# Nanobody replacements against HcpA

Target, beta-lactamase HcpA from Morganellaceae (possibly one domain of it): MYYDGKGVKQDYHQAFQWFTKAADKGDATAQGLLGFMYDNGEGVRQNKPLAKKWFGKSCDNGEQAGCTMYKRLNESGY

Starting nanobody: EVQLLESGGGEVQPGGSLRLSCAASGFTFDKDFASWYRQAPGKQREWVSVIPPFGSTYYAESVKGRFTISRDNAKNTLYLQMSSLRAEDTAVYYCVRVATSSGPGGFSFETYWGQGTLVTVKP

Structure prediction before any mutation:
């Protein structure tokens, strides 16, 4: 693997920590991405109910993908 | 300078197919969240699809089963294969990539948008 121009490896665990910080401040993009991470268990242990909660916050803050994913998880029983 | 350039738009008959491409330059994307959004005339921009770095794919209900998102990291390119196109799919399609980085001063993420490519589905 090589890096273009940054000199620093990307790290899913570090991404999770910083997305969580931004999500706590109401960033709808970060909230939605955090939802996807919990839905898949990447950088964090999979947790569908928590993914749904973050998607819901993302939806409330204007990200349509969050609305779609919240509804989908809700209808699947999470 | 990071740039995303969409291509592959054009006019197509109902039921037709197109493949959109989004070539990235100025940065190599290999472990990012990559998405397509679209905006029809007079409407709000809407999410179409996302491919997280871990391989799952997600779609808006209006395009599920008709569109397929994919990426080719060797070519630094994101794709959207569109089929069974309908008049309501007419829009400018935007490539979006969210990349993360870390350094001595902390962690950040950057959201990059392309300029868009027009898809017109004829009545």
């Amino acid at each position: 693997m090589y890096y273009d121009g940054k000199g620093v490896k990307q790290d899913y665990h570090q991404a999770f920590q910083w997305f969580t910080k931004a999500a706590d401040k109401g960033d709808a993009t970060a909230q939605g991405l955090l939802g996807f991470m919990y839905d898949n268990g990447e950088g964090v242990r999979q947790n569908k109910p928590l993914a749904k909660k973050w998607f819901g916050k993302s939806c409330d803050n204007g990200e349509q993908a969050g609305c779609t994913m919240y509804k989908r998880l809700n209808e699947s029983g999470y | 300078e990071v740039q995303l350039l969409e291509s592959g738009g054009g006019e197509v008959q109902p039921g037709g197919s197109l493949r959109l491409s989004c070539a990235a330059s100025g940065f190599t994307f290999d472990k990012d969240f990559a998405s397509w959004y679209r905006q029809a005339p007079g409407k709000q921009r809407e999410w179409v699809s996302v491919i997280p770095p871990f391989g799952s794919t997600y779609y808006a209900e209006s395009v599920k089963g008709r569109f397929t998102i994919s990426r080719d990291n060797a070519k630094n390119t994101l794709y959207l294969q569109m089929s069974s196109l309908r008049a309501e799919d007419t829009a400018v399609y935007y490539c979006v990539r969210v990349a993360t980085s870390s350094g001595p001063g902390g962690f950040s993420f950057e959201t990059y948008w392309g300029q868009g490519t027009l898809v017109t589905v004829k009545p």

The site is mostly helical. Nonpolar target residues, including Phe19, Leu33 and Phe36, meet the binder's CDR loops, while target Asp39, Asn40 and Glu42 offer polar groups to CDR2. The binder's framework reaches target Glu63, Gln64 and Arg72.

Numbering is sequential along each chain, and residues belong to the binder unless marked as the target's. The structures and binding effects described here may be plausible, but they are computed, not measured. Each trial starts from the best design so far, the incumbent, and is compared with it.

## Trial 1: F33M+F54H+S102A

Q: What happens with F33M+F54H+S102A, one replacement in each CDR?

A: A large predicted loss follows, and the starting design stays. Phe33 originally rests on target Phe19 and Leu33, Phe54 on target Met37, Asn40 and Glu42, while Ser102 grazes target Gln14. The variant cannot be placed reliably, so its contacts offer no explanation.

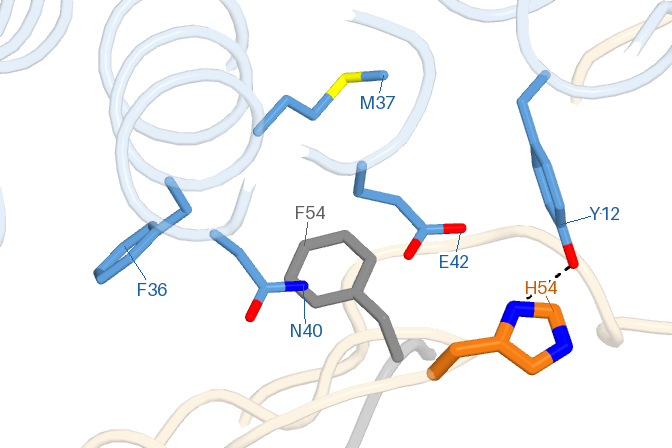
F54H near target Met37, Asn40 and Glu42, with the old side chain gray, the new one orange and target residues blue. Dashes in these pictures mark polar contacts in a single prediction; the text counts only contacts that most of the models share.

## Trial 2: F54G

Q: How does F54G, which removes a CDR2 ring, fare?

A: It brings a predicted gain and becomes the incumbent. Gly54 gives up the ring's packing, and its backbone hydrogen-bonds to target Glu42. The binder shifts, bringing Phe33 against target Met37 and Val98 against target Phe19. Glycine's flexibility may let the loop settle better.

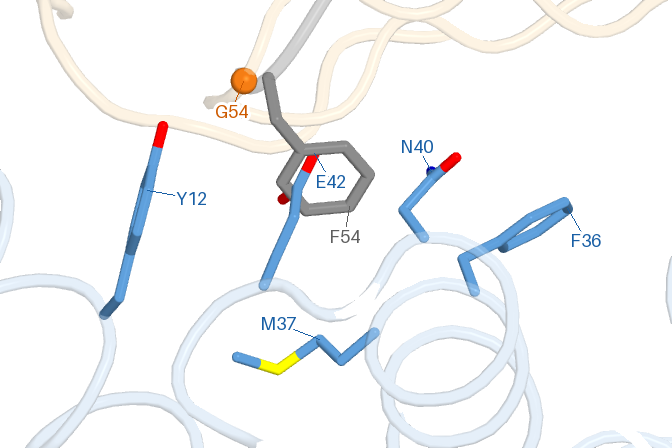
F54G beside target Met37, Asn40 and Glu42.

## Trial 3: P53L

Q: What does P53L do next door in CDR2?

A: The prediction hardly changes, so Pro53 stays. Leucine keeps proline's contact with target Tyr12 and adds a backbone hydrogen bond to it. In a shifted pose, Pro52 meets target Phe36 and Phe109 meets target Thr29, without clear benefit.

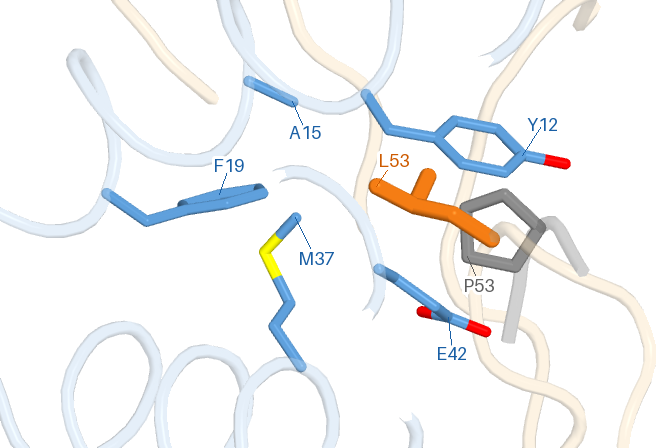
P53L near target Tyr12, Phe19 and Met37.

## Trial 4: Y58N

Q: What follows from Y58N in CDR2?

A: The predicted loss is large, and the incumbent stands. Tyr58 lies against target Phe36 and Met69 while hydrogen-bonding to target Asp39 and Asn40. No reliable pose emerges with asparagine, which is probably too short to serve both the nonpolar and polar partners.

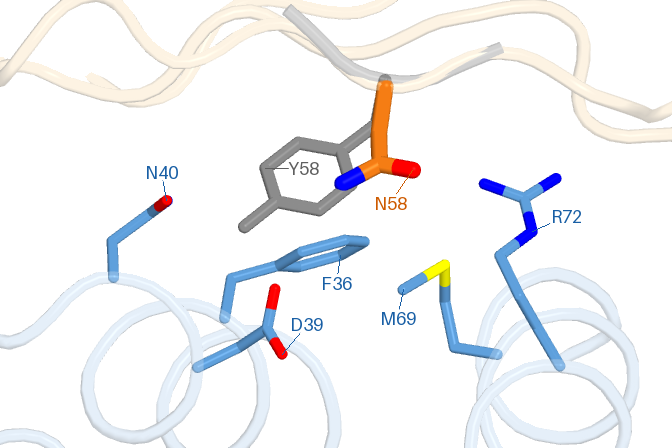
Y58N, laid onto the earlier pose, near target Phe36, Asp39, Asn40 and Met69.

## Trial 5: K31V+P53F+F107Q

Q: How does K31V+P53F+F107Q, spanning all three CDRs, compare?

A: It gives a predicted loss and is dropped. Val31 reaches target Asp11 and Ala15, where lysine had no steady partner, and Phe53 extends beyond target Tyr12 to target Met37 and Glu42. However, Gln107 loses contact with target Gln14 and the backbone hydrogen bond to target Trp18, and Ser56 loses its bond to target Asn40. These costs may outweigh the added packing.

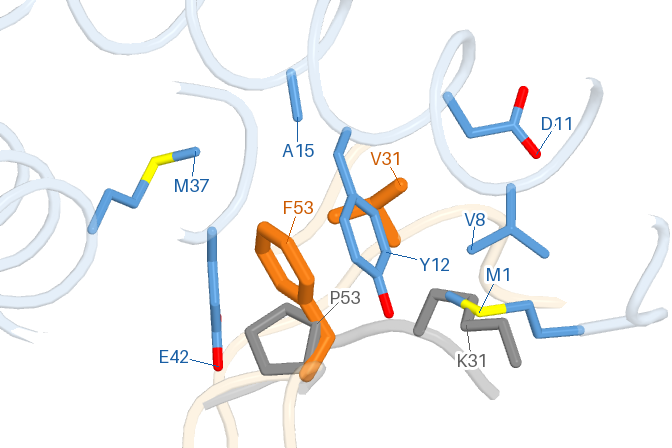
P53F and K31V near target Asp11, Tyr12, Ala15 and Met37.

## Trial 6: K31R+F107Y+F109N

Q: What comes of K31R+F107Y+F109N in CDR1 and CDR3?

A: A large predicted loss leaves the incumbent in place. Arg31 reaches target Lys9 and Tyr12, while Tyr107 keeps its packing but loses the backbone bond to target Trp18. Phe109 covered target Phe19, Ala22 and Ala30; asparagine retains only the first. A small polar group likely suits this nonpolar patch poorly, though its effect is not isolated.

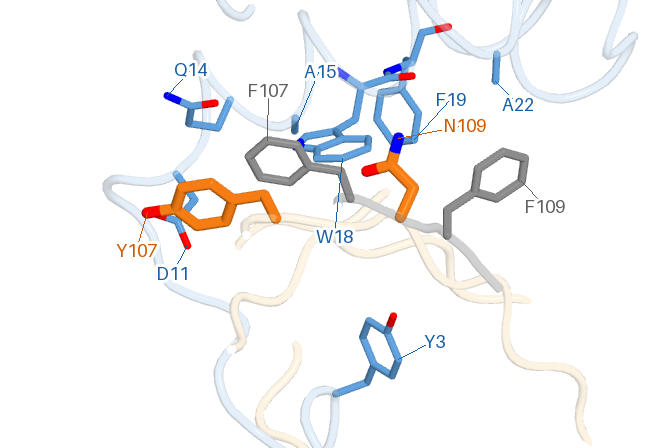
F107Y and F109N near target Gln14, Trp18, Phe19 and Ala22.

## Trial 7: P52L+S56L+Y59F

Q: What if P52L+S56L+Y59F makes CDR2 more hydrophobic?

A: The result is a predicted loss, and nothing is kept. Leu52 sits more firmly on target Phe36 than proline did, and Phe59 preserves the backbone bond to target Arg72. Leu56 touches target Asn40 without serine's hydrogen bond, and in the shifted pose Val98 leaves target Leu33. Either missing contact could contribute.

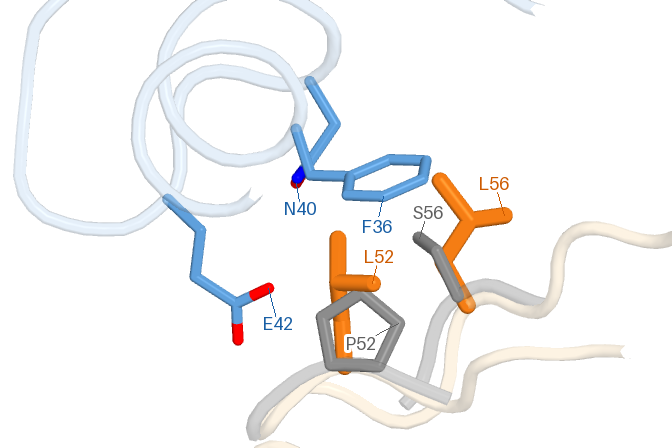
P52L and S56L beside target Phe36, Asn40 and Glu42.

## Trial 8: P52T

Q: What does P52T do in CDR2?

A: A predicted gain makes this the incumbent. Proline only brushes target Phe36, Asn40 and Glu42, whereas threonine hydrogen-bonds to that glutamate. A hydroxyl is a good donor for a carboxylate, which plausibly explains the gain.

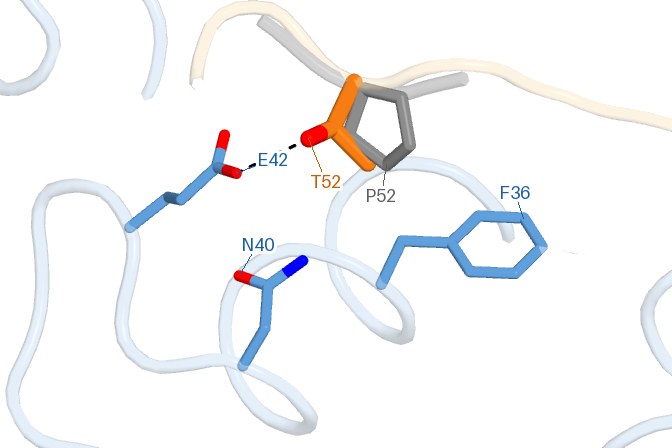
P52T beside target Phe36, Asn40 and Glu42.

## Trial 9: G26P+Y59F+G103E

Q: How does G26P+Y59F+G103E, one replacement per CDR, fare?

A: Predicted binding stays about level, and the incumbent remains. Position 26 has no steady target contact either way, and Glu103 merely grazes target Trp18, against which Ser108 now packs instead of Phe107. Position 59 bonds to target Arg72 through its backbone, so its hydroxyl appears dispensable.

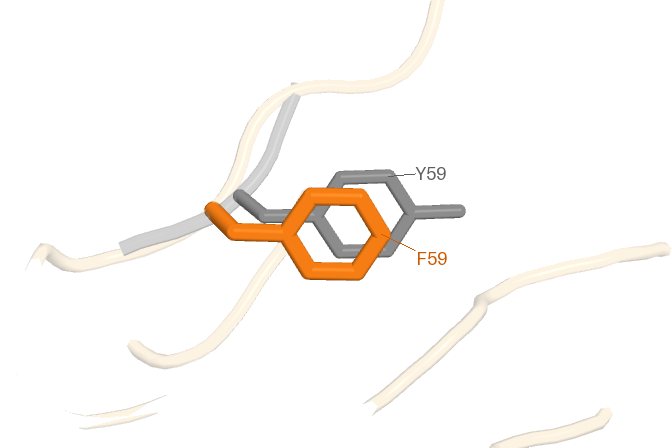
Y59F, with no target residue close enough to be drawn.

## Trial 10: P53L+G54F+T100F

Q: What happens when P53L+G54F+T100F adds bulk to CDR2 and CDR3?

A: There is little predicted change, so none is carried forward. Leu53 adds contact with target Met37 and a backbone bond to target Glu42. Phe54 exchanges glycine's backbone bond to target Tyr12 for packing, and Phe100 meets target Phe19 as threonine did. Opposing effects may cancel.

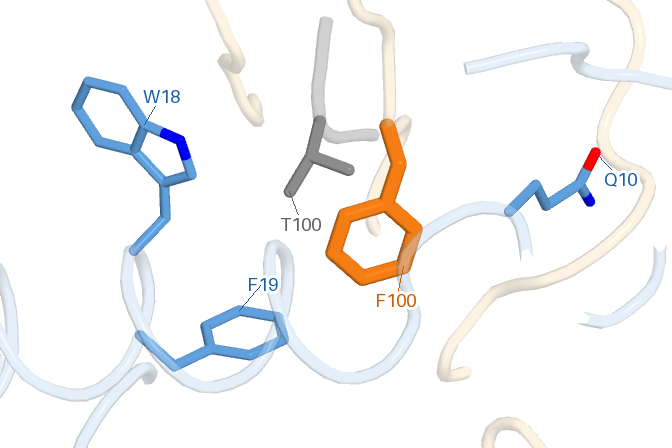
T100F near target Gln10, Trp18 and Phe19.

## Trial 11: V50F+S56Y+T100V

Q: And V50F+S56Y+T100V, in the same two loops?

A: This combination shows a predicted loss and is set aside. Phe50 reaches target Leu33 as well as Phe36, Tyr56 leans on target Asn40 and Glu42, and Val100 adds target Ala15. Yet the pose shifts, and Gly54 loses its backbone bond to target Tyr12. The two new rings may displace CDR2.

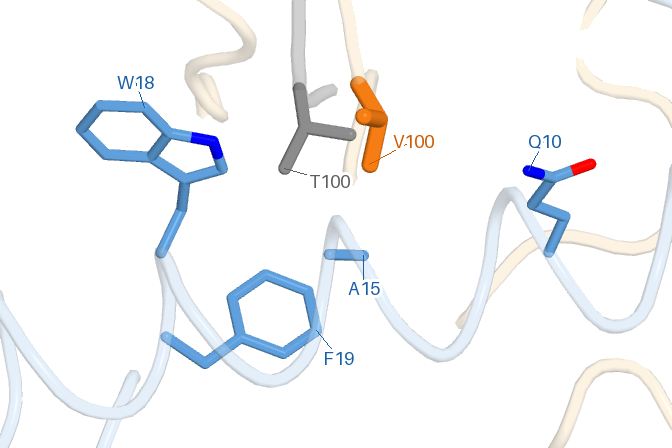
T100V near target Ala15, Trp18 and Phe19.

## Trial 12: P53L+V98S+T100V

Q: What results from P53L+V98S+T100V in CDR2 and CDR3?

A: It yields a predicted gain, and all three enter the incumbent. Leu53 packs against target Tyr12, Phe19 and Met37, with backbone bonds to target Tyr12 and Glu42. Val100 spreads from target Phe19 to target Ala15 and Trp18, while Ser98 largely withdraws from target Phe19 and Leu33. Lys31 gains a salt bridge to target Asp11. Since P53L alone was neutral earlier and T100V appeared in a loss, the benefit probably depends on context.

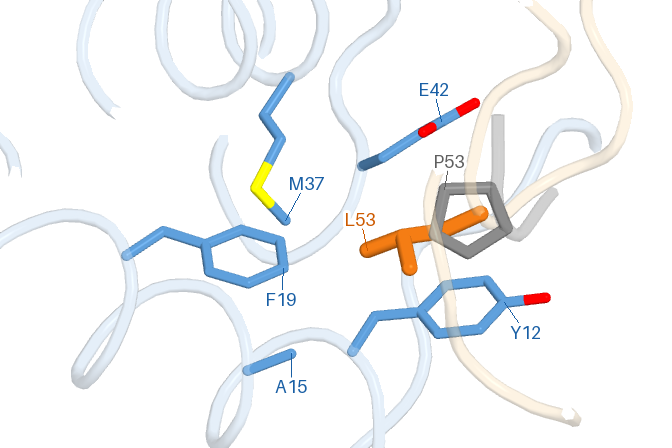
P53L among target Tyr12, Phe19, Met37 and Glu42.

## Trial 13: T52G+L53P+S98V

Q: What about T52G+L53P+S98V, which restores two original residues and strips the side chain from position 52?

A: The incumbent stays, as the variant shows a large predicted loss. Thr52's hydroxyl and Leu53's nonpolar side chain are both gone, which may loosen CDR2's hold around target Glu42 and Met37. No dependable pose is available to confirm this.

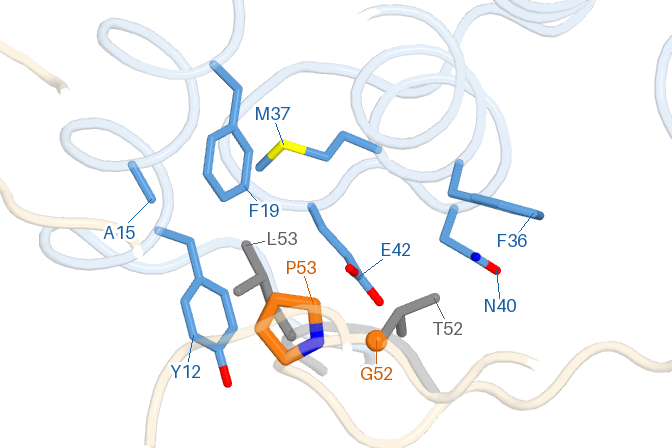
L53P and T52G, laid onto the earlier pose, near target Tyr12, Met37 and Glu42.

## Trial 14: T52A+L53P+G54F

Q: How does CDR2 respond to T52A+L53P+G54F?

A: With a predicted loss, so the incumbent holds. Ala52 touches target Glu42 without threonine's hydrogen bond, and Pro53 surrenders leucine's packing. Phe54 lies against target Tyr12 and Glu42, but apparently cannot compensate. The Lys31 salt bridge and Tyr58's bond to target Asn40 also disappear.

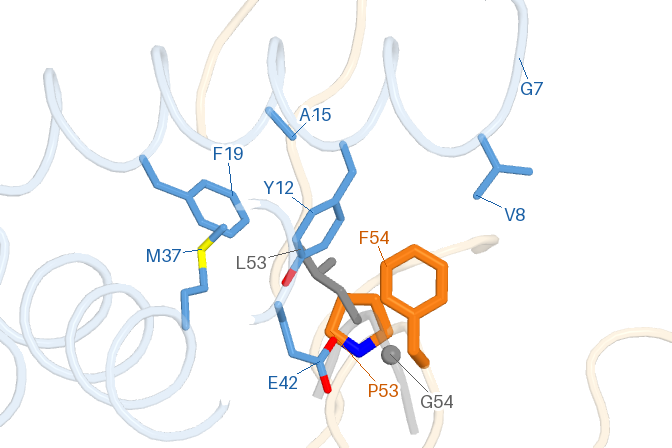
L53P and G54F near target Tyr12, Phe19, Met37 and Glu42.

## Trial 15: T52S+G55N+S98R

Q: What do the polar replacements T52S+G55N+S98R do in CDR2 and CDR3?

A: They produce a predicted loss and are dropped. Ser52 keeps the bond to target Glu42 and adds one to target Asn40, while position 55 remains marginal. Arg98 presses on target Thr29 and Leu33, and Leu53 loses target Phe19. A long, charged residue may fit this largely nonpolar spot poorly, though it is not tested alone.

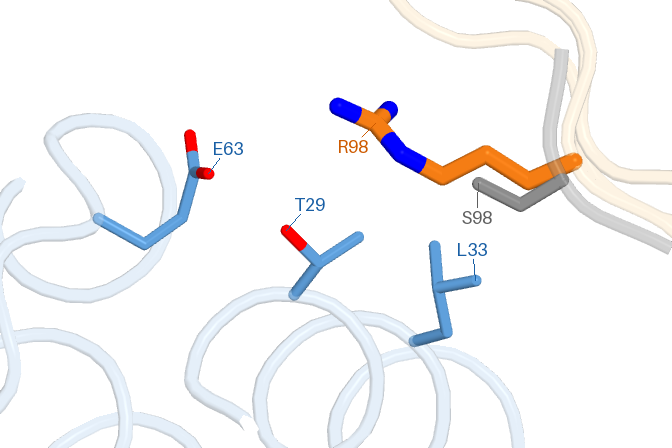
S98R near target Thr29, Leu33 and Glu63.

## Trial 16: F109Y

Q: What does F109Y, adding a hydroxyl in CDR3, change?

A: The prediction is about the same, and Phe109 stays. Tyrosine retains target Phe19, Ala22 and Ala30 and hydrogen-bonds to the backbone of the last, but loses target Thr29 and Leu33. The trade seems roughly even.

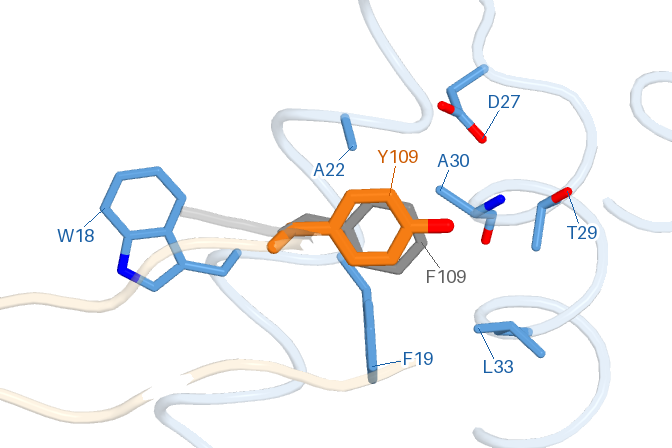
F109Y among target Phe19, Ala22, Thr29, Ala30 and Leu33.

## The resulting design

The best design comes from trial 12. It carries P52T+P53L+F54G+V98S+T100V, a large predicted gain over the start, and its interface is modelled with confidence.

Final nanobody: EVQLLESGGGEVQPGGSLRLSCAASGFTFDKDFASWYRQAPGKQREWVSVITLGGSTYYAESVKGRFTISRDNAKNTLYLQMSSLRAEDTAVYYCVRSAVSSGPGGFSFETYWGQGTLVTVKP

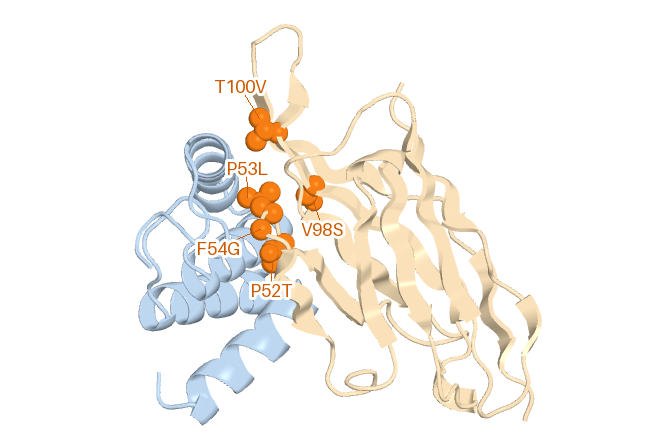
The whole final complex, target pale blue and binder pale orange, with side chains that differ from the start as orange spheres.

## What this target wants from a binder

The predictions favor nonpolar cover for the surface around target Phe19, Leu33 and Met37, supplied by Phe33, Leu53, Val100 and an aromatic ring at 109. They also favor tyrosine at 58, whose ring and hydroxyl can serve nonpolar and polar neighbors together. Framework Tyr37, Trp47 and Glu61 contact the target from Glu63 to Arg72, but their importance is untested.

Near target Glu42, the favored arrangement is a small hydrogen-bond donor at 52 and glycine at 54, each supported by a single replacement. Leu53, Ser98 and Val100 are supported only as a group.

The clearest thing to avoid is asparagine in place of Tyr58. Combined replacements also caution against asparagine at 109, arginine at 98, bulky residues at 50 and 56, and removing Thr52 and Leu53 together. Extra contacts alone often bring no predicted gain, and new packing appears most useful when CDR2 keeps its hydrogen bonds.